Side-chain changes in a minibinder against a chitin-binding type-3 domain-containing protein

The target is a chitin-binding type-3 domain-containing protein, with the sequence: MDKVERAKQIYKAMQFQSAALPDEQAAQVPAVFPAWDAAGAYEAGDRVRYADVLYKCLTAHTAQESWTPDVSPSLWAKVLIPDPSVIPEWEQPGSTNGYSKGDKVTHSGKTWESLADNNVWEPGAIGTESLWKEVA

The starting minibinder has the sequence: DEEKEREKKKFRRLLRVMVKKLRFVFRIFKEEGEKEMVKIMKEFKEQIMYLIRESKDPELDELLKELEEVQ

A model of the two together, with the target as the first chain:
Amino acid sequence: MDKVERAKQIYKAMQFQSAALPDEQAAQVPAVFPAWDAAGAYEAGDRVRYADVLYKCLTAHTAQESWTPDVSPSLWAKVLIPDPSVIPEWEQPGSTNGYSKGDKVTHSGKTWESLADNNVWEPGAIGTESLWKEVA
Amino acid sequence: DEEKEREKKKFRRLLRVMVKKLRFVFRIFKEEGEKEMVKIMKEFKEQIMYLIRESKDPELDELLKELEEVQ
Repeated sequence: MDKVERAKQIYKAMQFQSAALPDEQAAQVPAVFPAWDAAGAYEAGDRVRYADVLYKCLTAHTAQESWTPDVSPSLWAKVLIPDPSVIPEWEQPGSTNGYSKGDKVTHSGKTWESLADNNVWEPGAIGTESLWKEVA
Repeated sequence: DEEKEREKKKFRRLLRVMVKKLRFVFRIFKEEGEKEMVKIMKEFKEQIMYLIRESKDPELDELLKELEEVQ
């Protein structure tokens, strides 16, 4: 009698354990995250799946049926799955989340490869030649 | 380095617990005729297998084989 309810509770616990996954890994496994719930209350940083895509809550809110993640970009950002054939545009990191050695980015119409770990510097900026190399 | 190894150990522990729980709930949902939950568990299984393969962590190879047998 209680088996199904207990199994559903264990499934929900599995989904909470997935909260430990960083975004890059999490985006590849949306099924391990809770489904978006039109009655849900969300905090910034919460991640849900909707239509097999992982979204991250941007602003604390209570959901409504018409505010699905795919049409609510002020409330949800799609967590992107890395495409190894696509090199992302450089974005200014914070002091502790810089690029890793070997990471590639596009910037100023060129493609760059990081030569250092925790690289927070803009590719092509004066003085960064030891930190980024242009690649073809 | 020591911090990277700690993170790998946490990741392995997370995945081992998830596979154990998945095996348990998958069996219950199948036995009780919960067809929608079985569909969800199949997707969960496939995505955990993908995550293990992408980790390229040989310590998870046996776990991957165990997970492949869950049905």

All structures and outcomes here are computed, with each candidate judged by a prediction model's score for its interface and not by experiment.

1. The first candidate carries L51→M in the binder's second helix and is inferior by the score to the starting design, which remains the reference. L51 rests against target L21, Q25 and V29, whereas the methionine variant cannot be placed reliably on the target. A branched leucine may suit this largely nonpolar patch better than a more flexible chain.

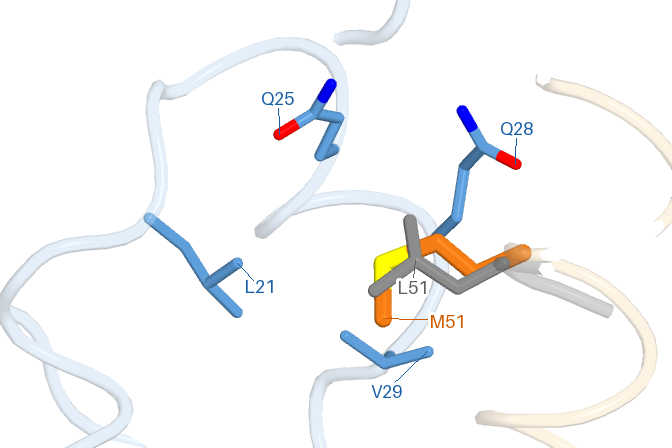
L51→M near target L21, Q25, Q28 and V29, with the old side chain in gray, the new one in orange and target residues in blue. These views use one predicted model apiece and draw its polar contacts as dashes; some don't hold up in repeat predictions, and the text doesn't count them.

2. Together, F29→E in the first helix and M41→Y and Y50→T in the second are predicted to impair binding. In the reference, F29 lies against target A7 and K8, M41 meets target Y11, and Y50 hydrogen-bonds to target Q28. The candidate yields no dependable complex. Charge at a nonpolar contact, added bulk or a shortened hydrogen-bonding group could each be responsible.

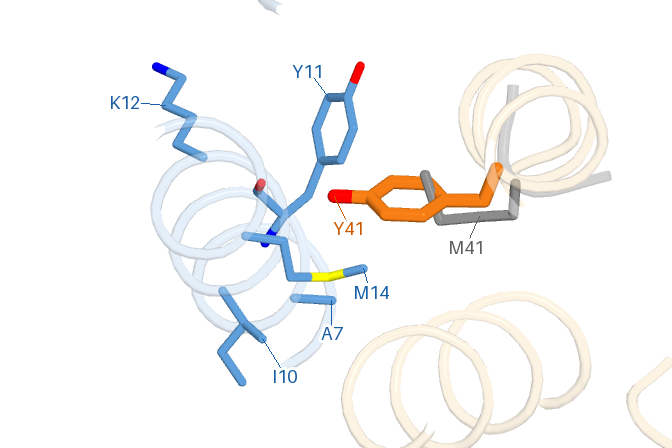
M41→Y, overlaid on the earlier design's pose, with target A7, I10, Y11 and M14.

3. L14→Y, in the first helix, is predicted to boost binding greatly. The leucine touches target Q17 and L21. Tyrosine keeps both and also reaches target S18, with which it forms a hydrogen bond. Nearby, binder M18 shifts from target S18 to M14, and binder L51 leaves target Q25. The gain plausibly comes from a ring that preserves nonpolar contact while delivering a hydroxyl to a polar partner. This candidate becomes the reference.

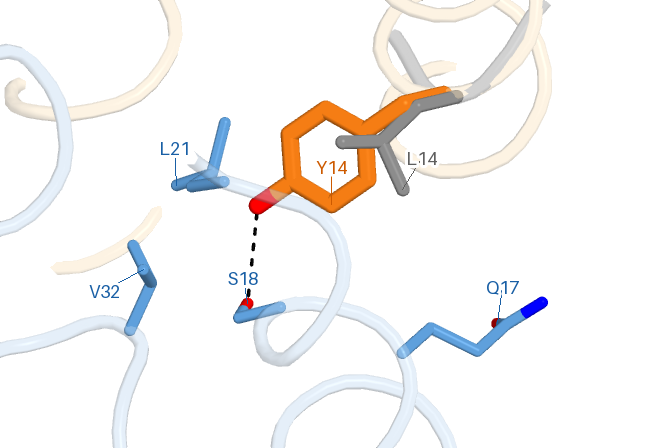
L14→Y with target Q17, S18 and L21, the old binder superposed on the new pose.

4. With F44→Y in the second helix, predicted binding is sharply reduced. Either ring sits among target Y11, M14 and V32, and tyrosine adds a hydrogen bond to the backbone of V32, while binder M18 loses contact with target Q17. One reading is that burying a hydroxyl in this hydrophobic site costs more than the new bond returns.

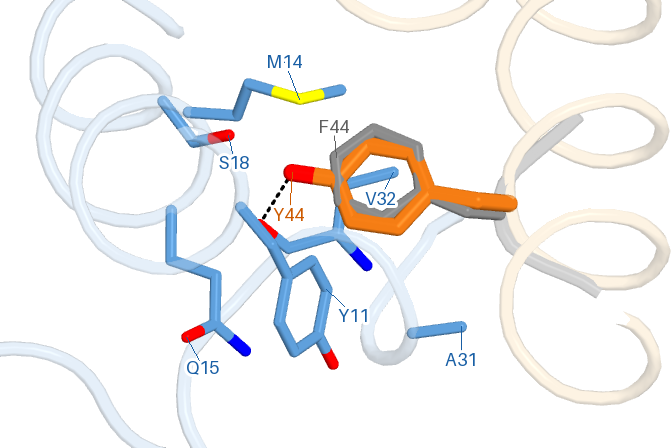
F44→Y among target Y11, M14, A31 and V32.

5. A candidate combining V17→L and L22→W in the first helix with K56→Y in the loop after the second is much less likely to bind, by the model. L17 makes fuller contact with target Q17 than valine does, but binder M18 loses its contact with that glutamine and binder K21 its hydrogen bond to it. W22 only grazes target M14, against which L22 rests, and Y56 gives up the lysine's contacts with target P93 and Y99. Any of these losses may contribute.

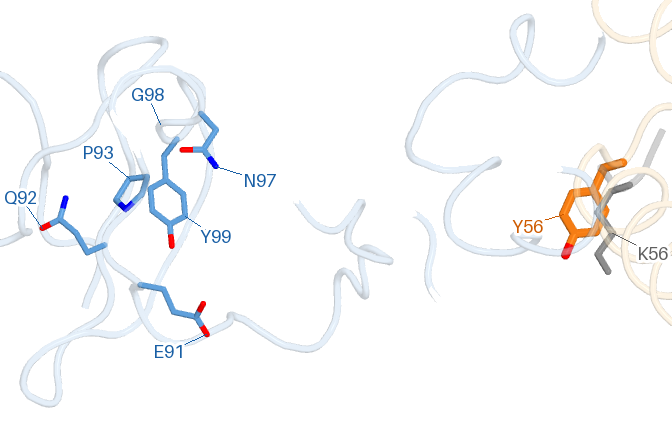
K56→Y shown with target P93, N97 and Y99.

6. V17→I, Q47→R and P58→L, in the first, second and third helices respectively, leave predicted binding essentially unchanged. Q47 lies against target V29 and A31 and hydrogen-bonds to the A31 backbone; arginine bonds instead to the backbone of target A27 and Q28. Binder position 17 stays marginal, and position 58 loses a faint contact. Elsewhere, gains such as a salt bridge from binder E34 to target K8 accompany losses such as binder F44's contact with target Y11. The exchanges may balance, and none of the changes is kept.

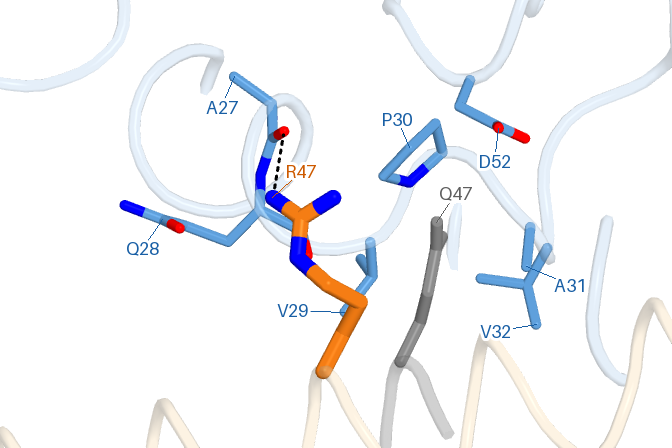
Q47→R beside target A27, Q28, V29 and A31.

7. The combination of V17→H and V25→Y in the first helix with P58→H in the third is far inferior by the score. No reliable binding arrangement emerges. V17 and P58 make only glancing contact in the reference, while V25 fits against target A7 and I10. Crowding by a large ring at position 25 is therefore a reasonable suspicion, although that change is not tested alone.

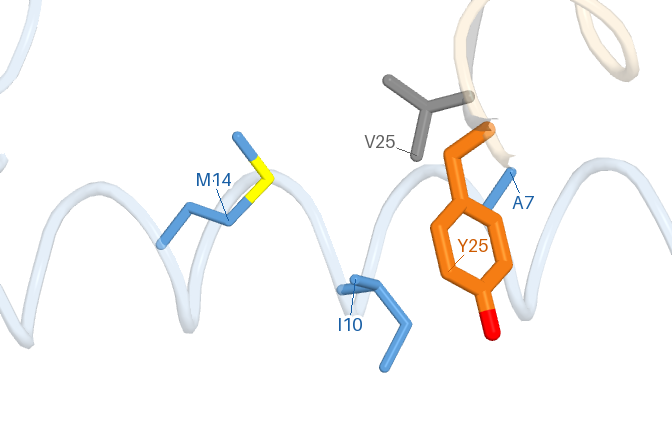
V25→Y with target A7, I10 and M14.

8. Predicted binding falls steeply when Y14→M and V25→G in the first helix accompany Y50→H in the second. The model cannot settle how this candidate meets the target. Methionine lacks the hydroxyl that Y14 offers target S18, glycine has no side chain to lay against target A7 and I10, and histidine may not reproduce the bond from Y50 to target Q28. Glycine also tends to destabilize helices, so several explanations are open.

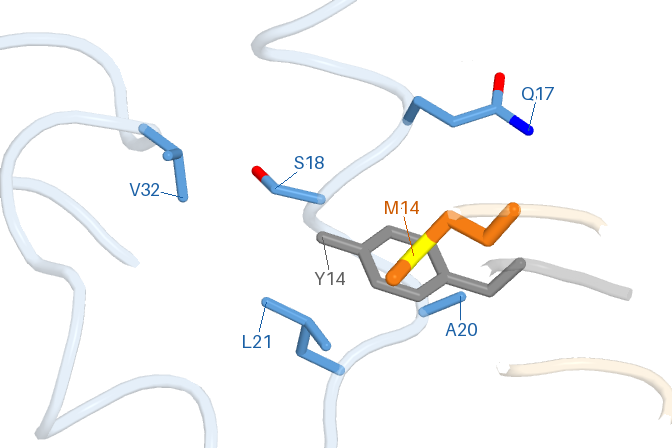
Y14→M near target Q17, S18 and L21.

9. On its own, S55→Y in the loop after the second helix is predicted to diminish binding markedly. Serine brushes target E91, and tyrosine brushes target Q25 instead. Binder L51 meanwhile trades target L21 for Q28. The bulky ring may disturb its surroundings, but these small shifts do not readily explain so large an effect.

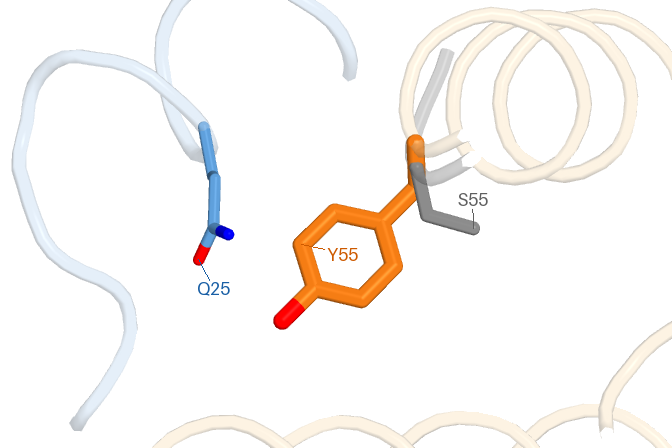
S55→Y and target Q25.

10. E32→R in the first helix, R53→K in the second and K56→R in the following loop make the binder far less likely to bind, by the model. E32 forms a salt bridge with target K3, where arginine instead brings two positive charges together. The other changes look favorable: K53 rests on target N97, and R56 adds a salt bridge to target D103 and a hydrogen bond to the N97 backbone. Repulsion at position 32 is the likeliest cause, though it is not isolated.

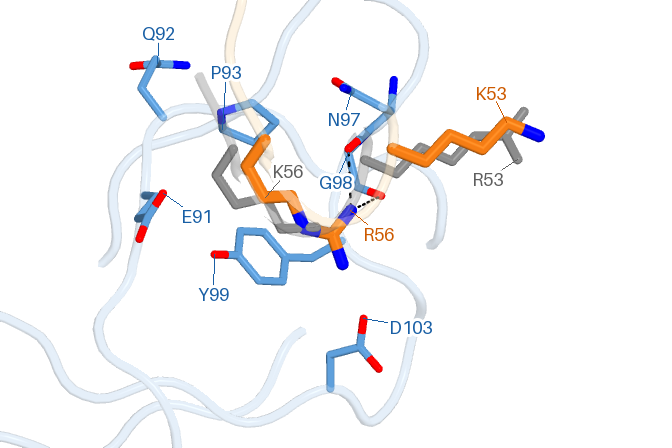
K56→R and R53→K with target E91, P93, N97, Y99 and D103.

11. I40→F, in the second helix, is about level with the reference by the score. Isoleucine sits against target Y11, which phenylalanine only skims, and binder L51 loses its contact with target L21. The larger side chain appears to be tolerated without offering anything in return, and I40 is retained.

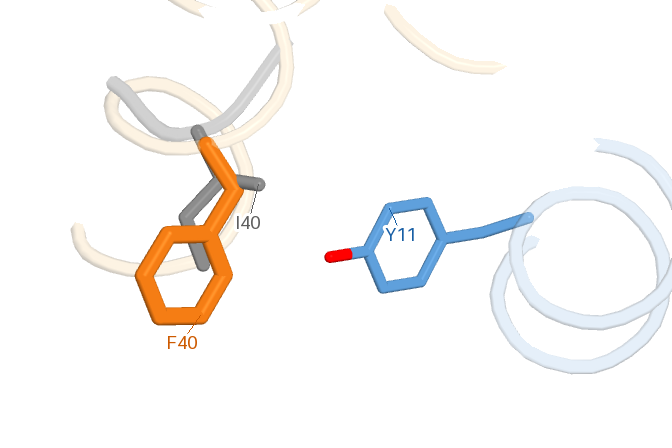
I40→F next to target Y11.

12. Introducing M18→E in the first helix with the loop changes K56→N and D57→L is predicted to impair binding severely. M18 spans target M14 and Q17, whereas glutamate touches only M14, placing a charge beside a nonpolar side chain. Neither new loop residue holds a steady contact, so K56's hold on target P93 and Y99 disappears, along with D57's slight touch on target N97. The penalty could arise in either region.

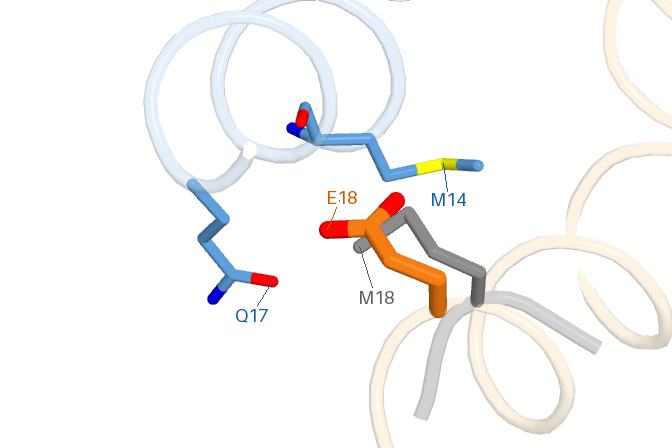
M18→E alongside target M14 and Q17.

13. The candidate with F44→L and I52→V in the second helix and D61→H in the third is superior by the score. L44 keeps target V32 but exchanges Y11 and M14 for V29 and A31. V52 and H61 make no stable target contact, which removes D61's hydrogen bond to the backbone of target S95. Among other shifts, binder E34 gains a salt bridge to target K8, binder E32 loses its bridge to target K3, and binder Q47 reaches target P30. The smaller leucine may let the helices seat differently, but the credit cannot be divided. All three changes join Y14 in the new reference.

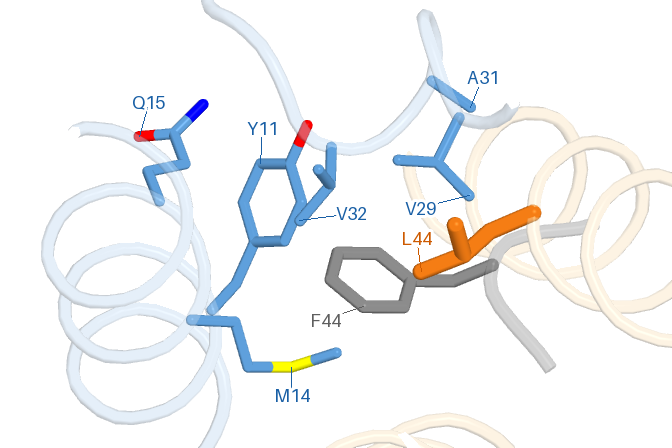
F44→L amid target Y11, M14, V29, A31 and V32.

14. With K21→V in the first helix and I40→F and Q47→I in the second, predicted binding is greatly reduced, and the candidate's position on the target is uncertain. In the reference, K21 stretches along target I10 and M14 and hydrogen-bonds to Q17, while binder Q47 bonds to the backbone of target A31. Neither new aliphatic side chain can form such a bond. Since I40→F, facing target Y11, is neutral in the previous reference, these polar losses seem the more probable cause.

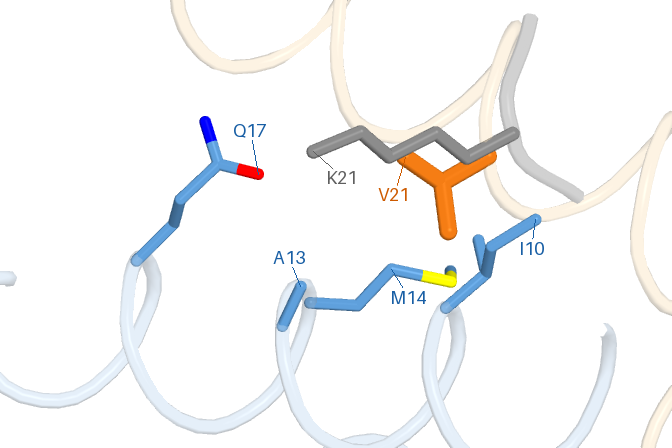
K21→V, overlaid on the earlier design's pose, with target I10, M14 and Q17.

15. Q47→F alone, in the second helix, is predicted to diminish binding substantially. The ring still touches target P30 and A31, but contact with target V29 and the hydrogen bond to the A31 backbone are gone. Considered alongside the tolerated arginine of candidate 6, this suggests that position 47 needs a donor able to reach the target's backbone.

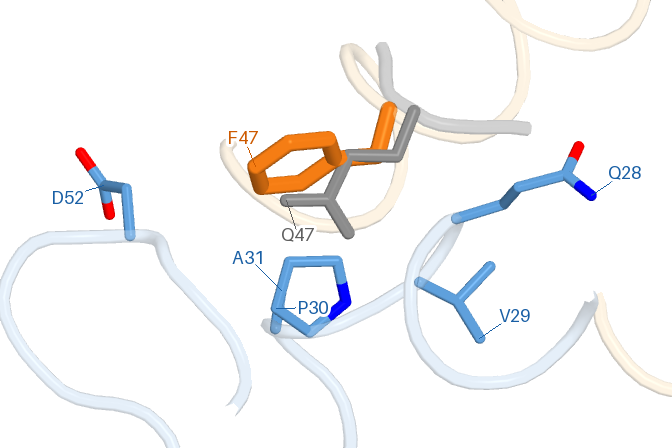
Q47→F facing target V29, P30 and A31.

16. After E32→L, at the end of the first helix, predicted binding is much the same. Leucine keeps the glutamate's contact with target V4 and adds one with target K3. The salt bridge to K3 is already absent from this reference, which may be why removing the charge costs little. The change is not carried forward.

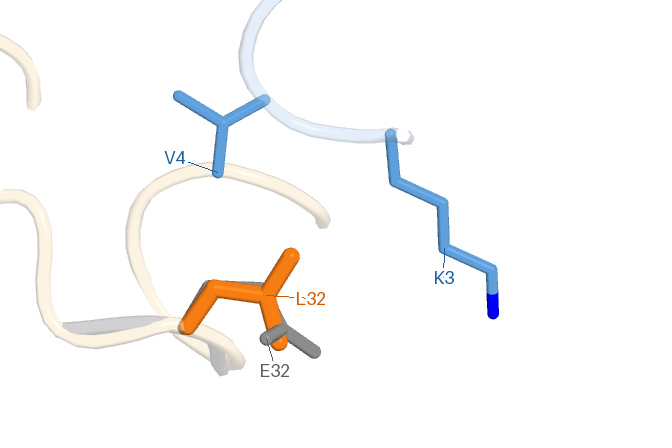
E32→L with target K3 and V4, the old binder superposed on the new pose.

17. F11→M, in the first helix, gives a candidate about as likely to bind as the reference, by the model. Phenylalanine covers target L21 and Q25, and methionine only Q25. Binder Y50 and L51 pick up target Q28 and Q25 respectively, while binder L44 loses target V29. The ring seems dispensable, perhaps because other contacts compensate, and the reference stands.

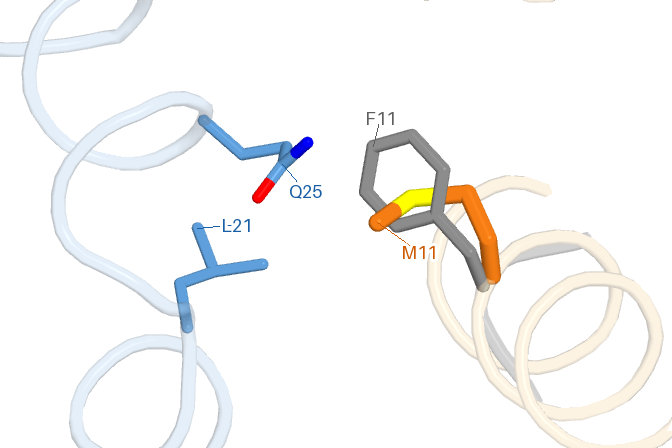
F11→M with target L21 and Q25, the old binder superposed on the new pose.

18. K21→M and V25→A in the first helix, combined with Q47→A in the second, are greatly inferior by the score. M21 lies along target I10, A13, M14 and Q17 but lacks the lysine's hydrogen bond. A25 keeps target I10 and loses A7, and A47 retains only target V29, with no backbone bond. The salt bridge from binder E34 to target K8 also disappears. New contacts, including binder L22 with target M14, apparently cannot offset the combined losses.

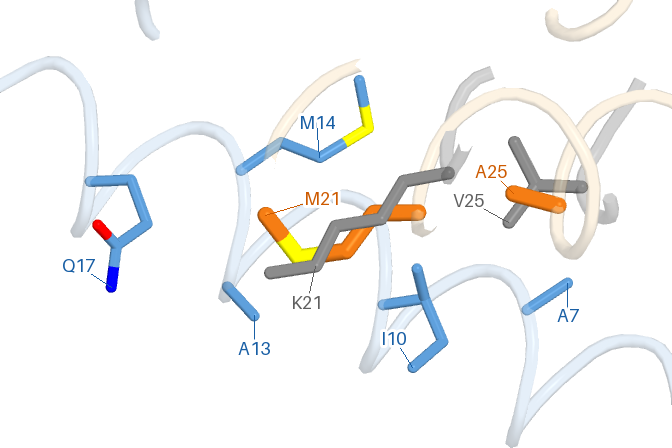
K21→M and V25→A with target A7, I10, A13, M14 and Q17.

The best design overall is candidate 13, which differs from the start by L14→Y, F44→L, I52→V and D61→H. It is far superior to the start by the score, and its interface is predicted with confidence.

Its sequence is: DEEKEREKKKFRRYLRVMVKKLRFVFRIFKEEGEKEMVKIMKELKEQIMYLVRESKDPELHELLKELEEVQ

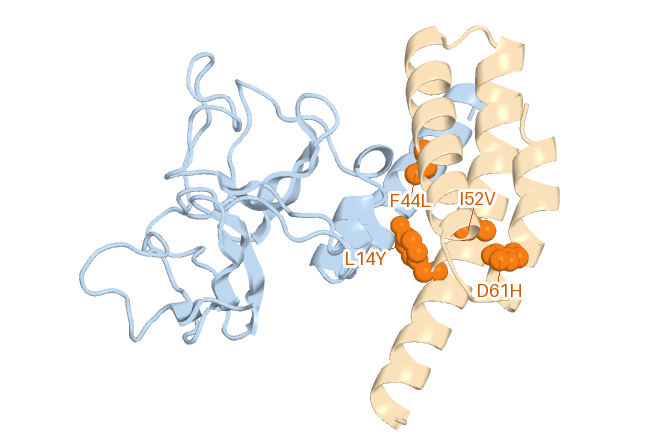
The whole final complex, with the target in pale blue, the binder in pale orange and the side chains that differ from the start as orange spheres.

The predictions favor a binder whose first two helices cover the target's nonpolar surface and add well-placed hydrogen bonds. In the first helix, M18, F24, V25, I28 and F29 together cover target A7, I10 and M14. In the second, M37, I40 and M41 gather around target Y11, and L44 meets target V29, A31 and V32.

The clearest preferences come from single changes to the binder. Position 14 favors tyrosine, which reaches target S18. Position 47 favors glutamine over phenylalanine, probably as a donor to the target's backbone, and position 51 favors leucine over methionine. Position 44 does better without a hydroxyl, while the advantage of leucine there is seen only in combination. Other combined changes suggest, less firmly, keeping methionine at 18, a hydrogen-bonding lysine at 21, a compact valine at 25 and lysine at 56. Binder positions 11, 32 and 40 each tolerate a hydrophobic replacement without gain.

The predictions argue against tyrosine at binder positions 44 or 55 and against a nonpolar residue at 47. More tentatively, they disfavor acidic residues at 18 or 29 and a positive charge at 32, opposite target K3. An extra hydrogen bond or salt bridge does not by itself improve predicted binding, and seems to help only where the whole side chain suits its surroundings.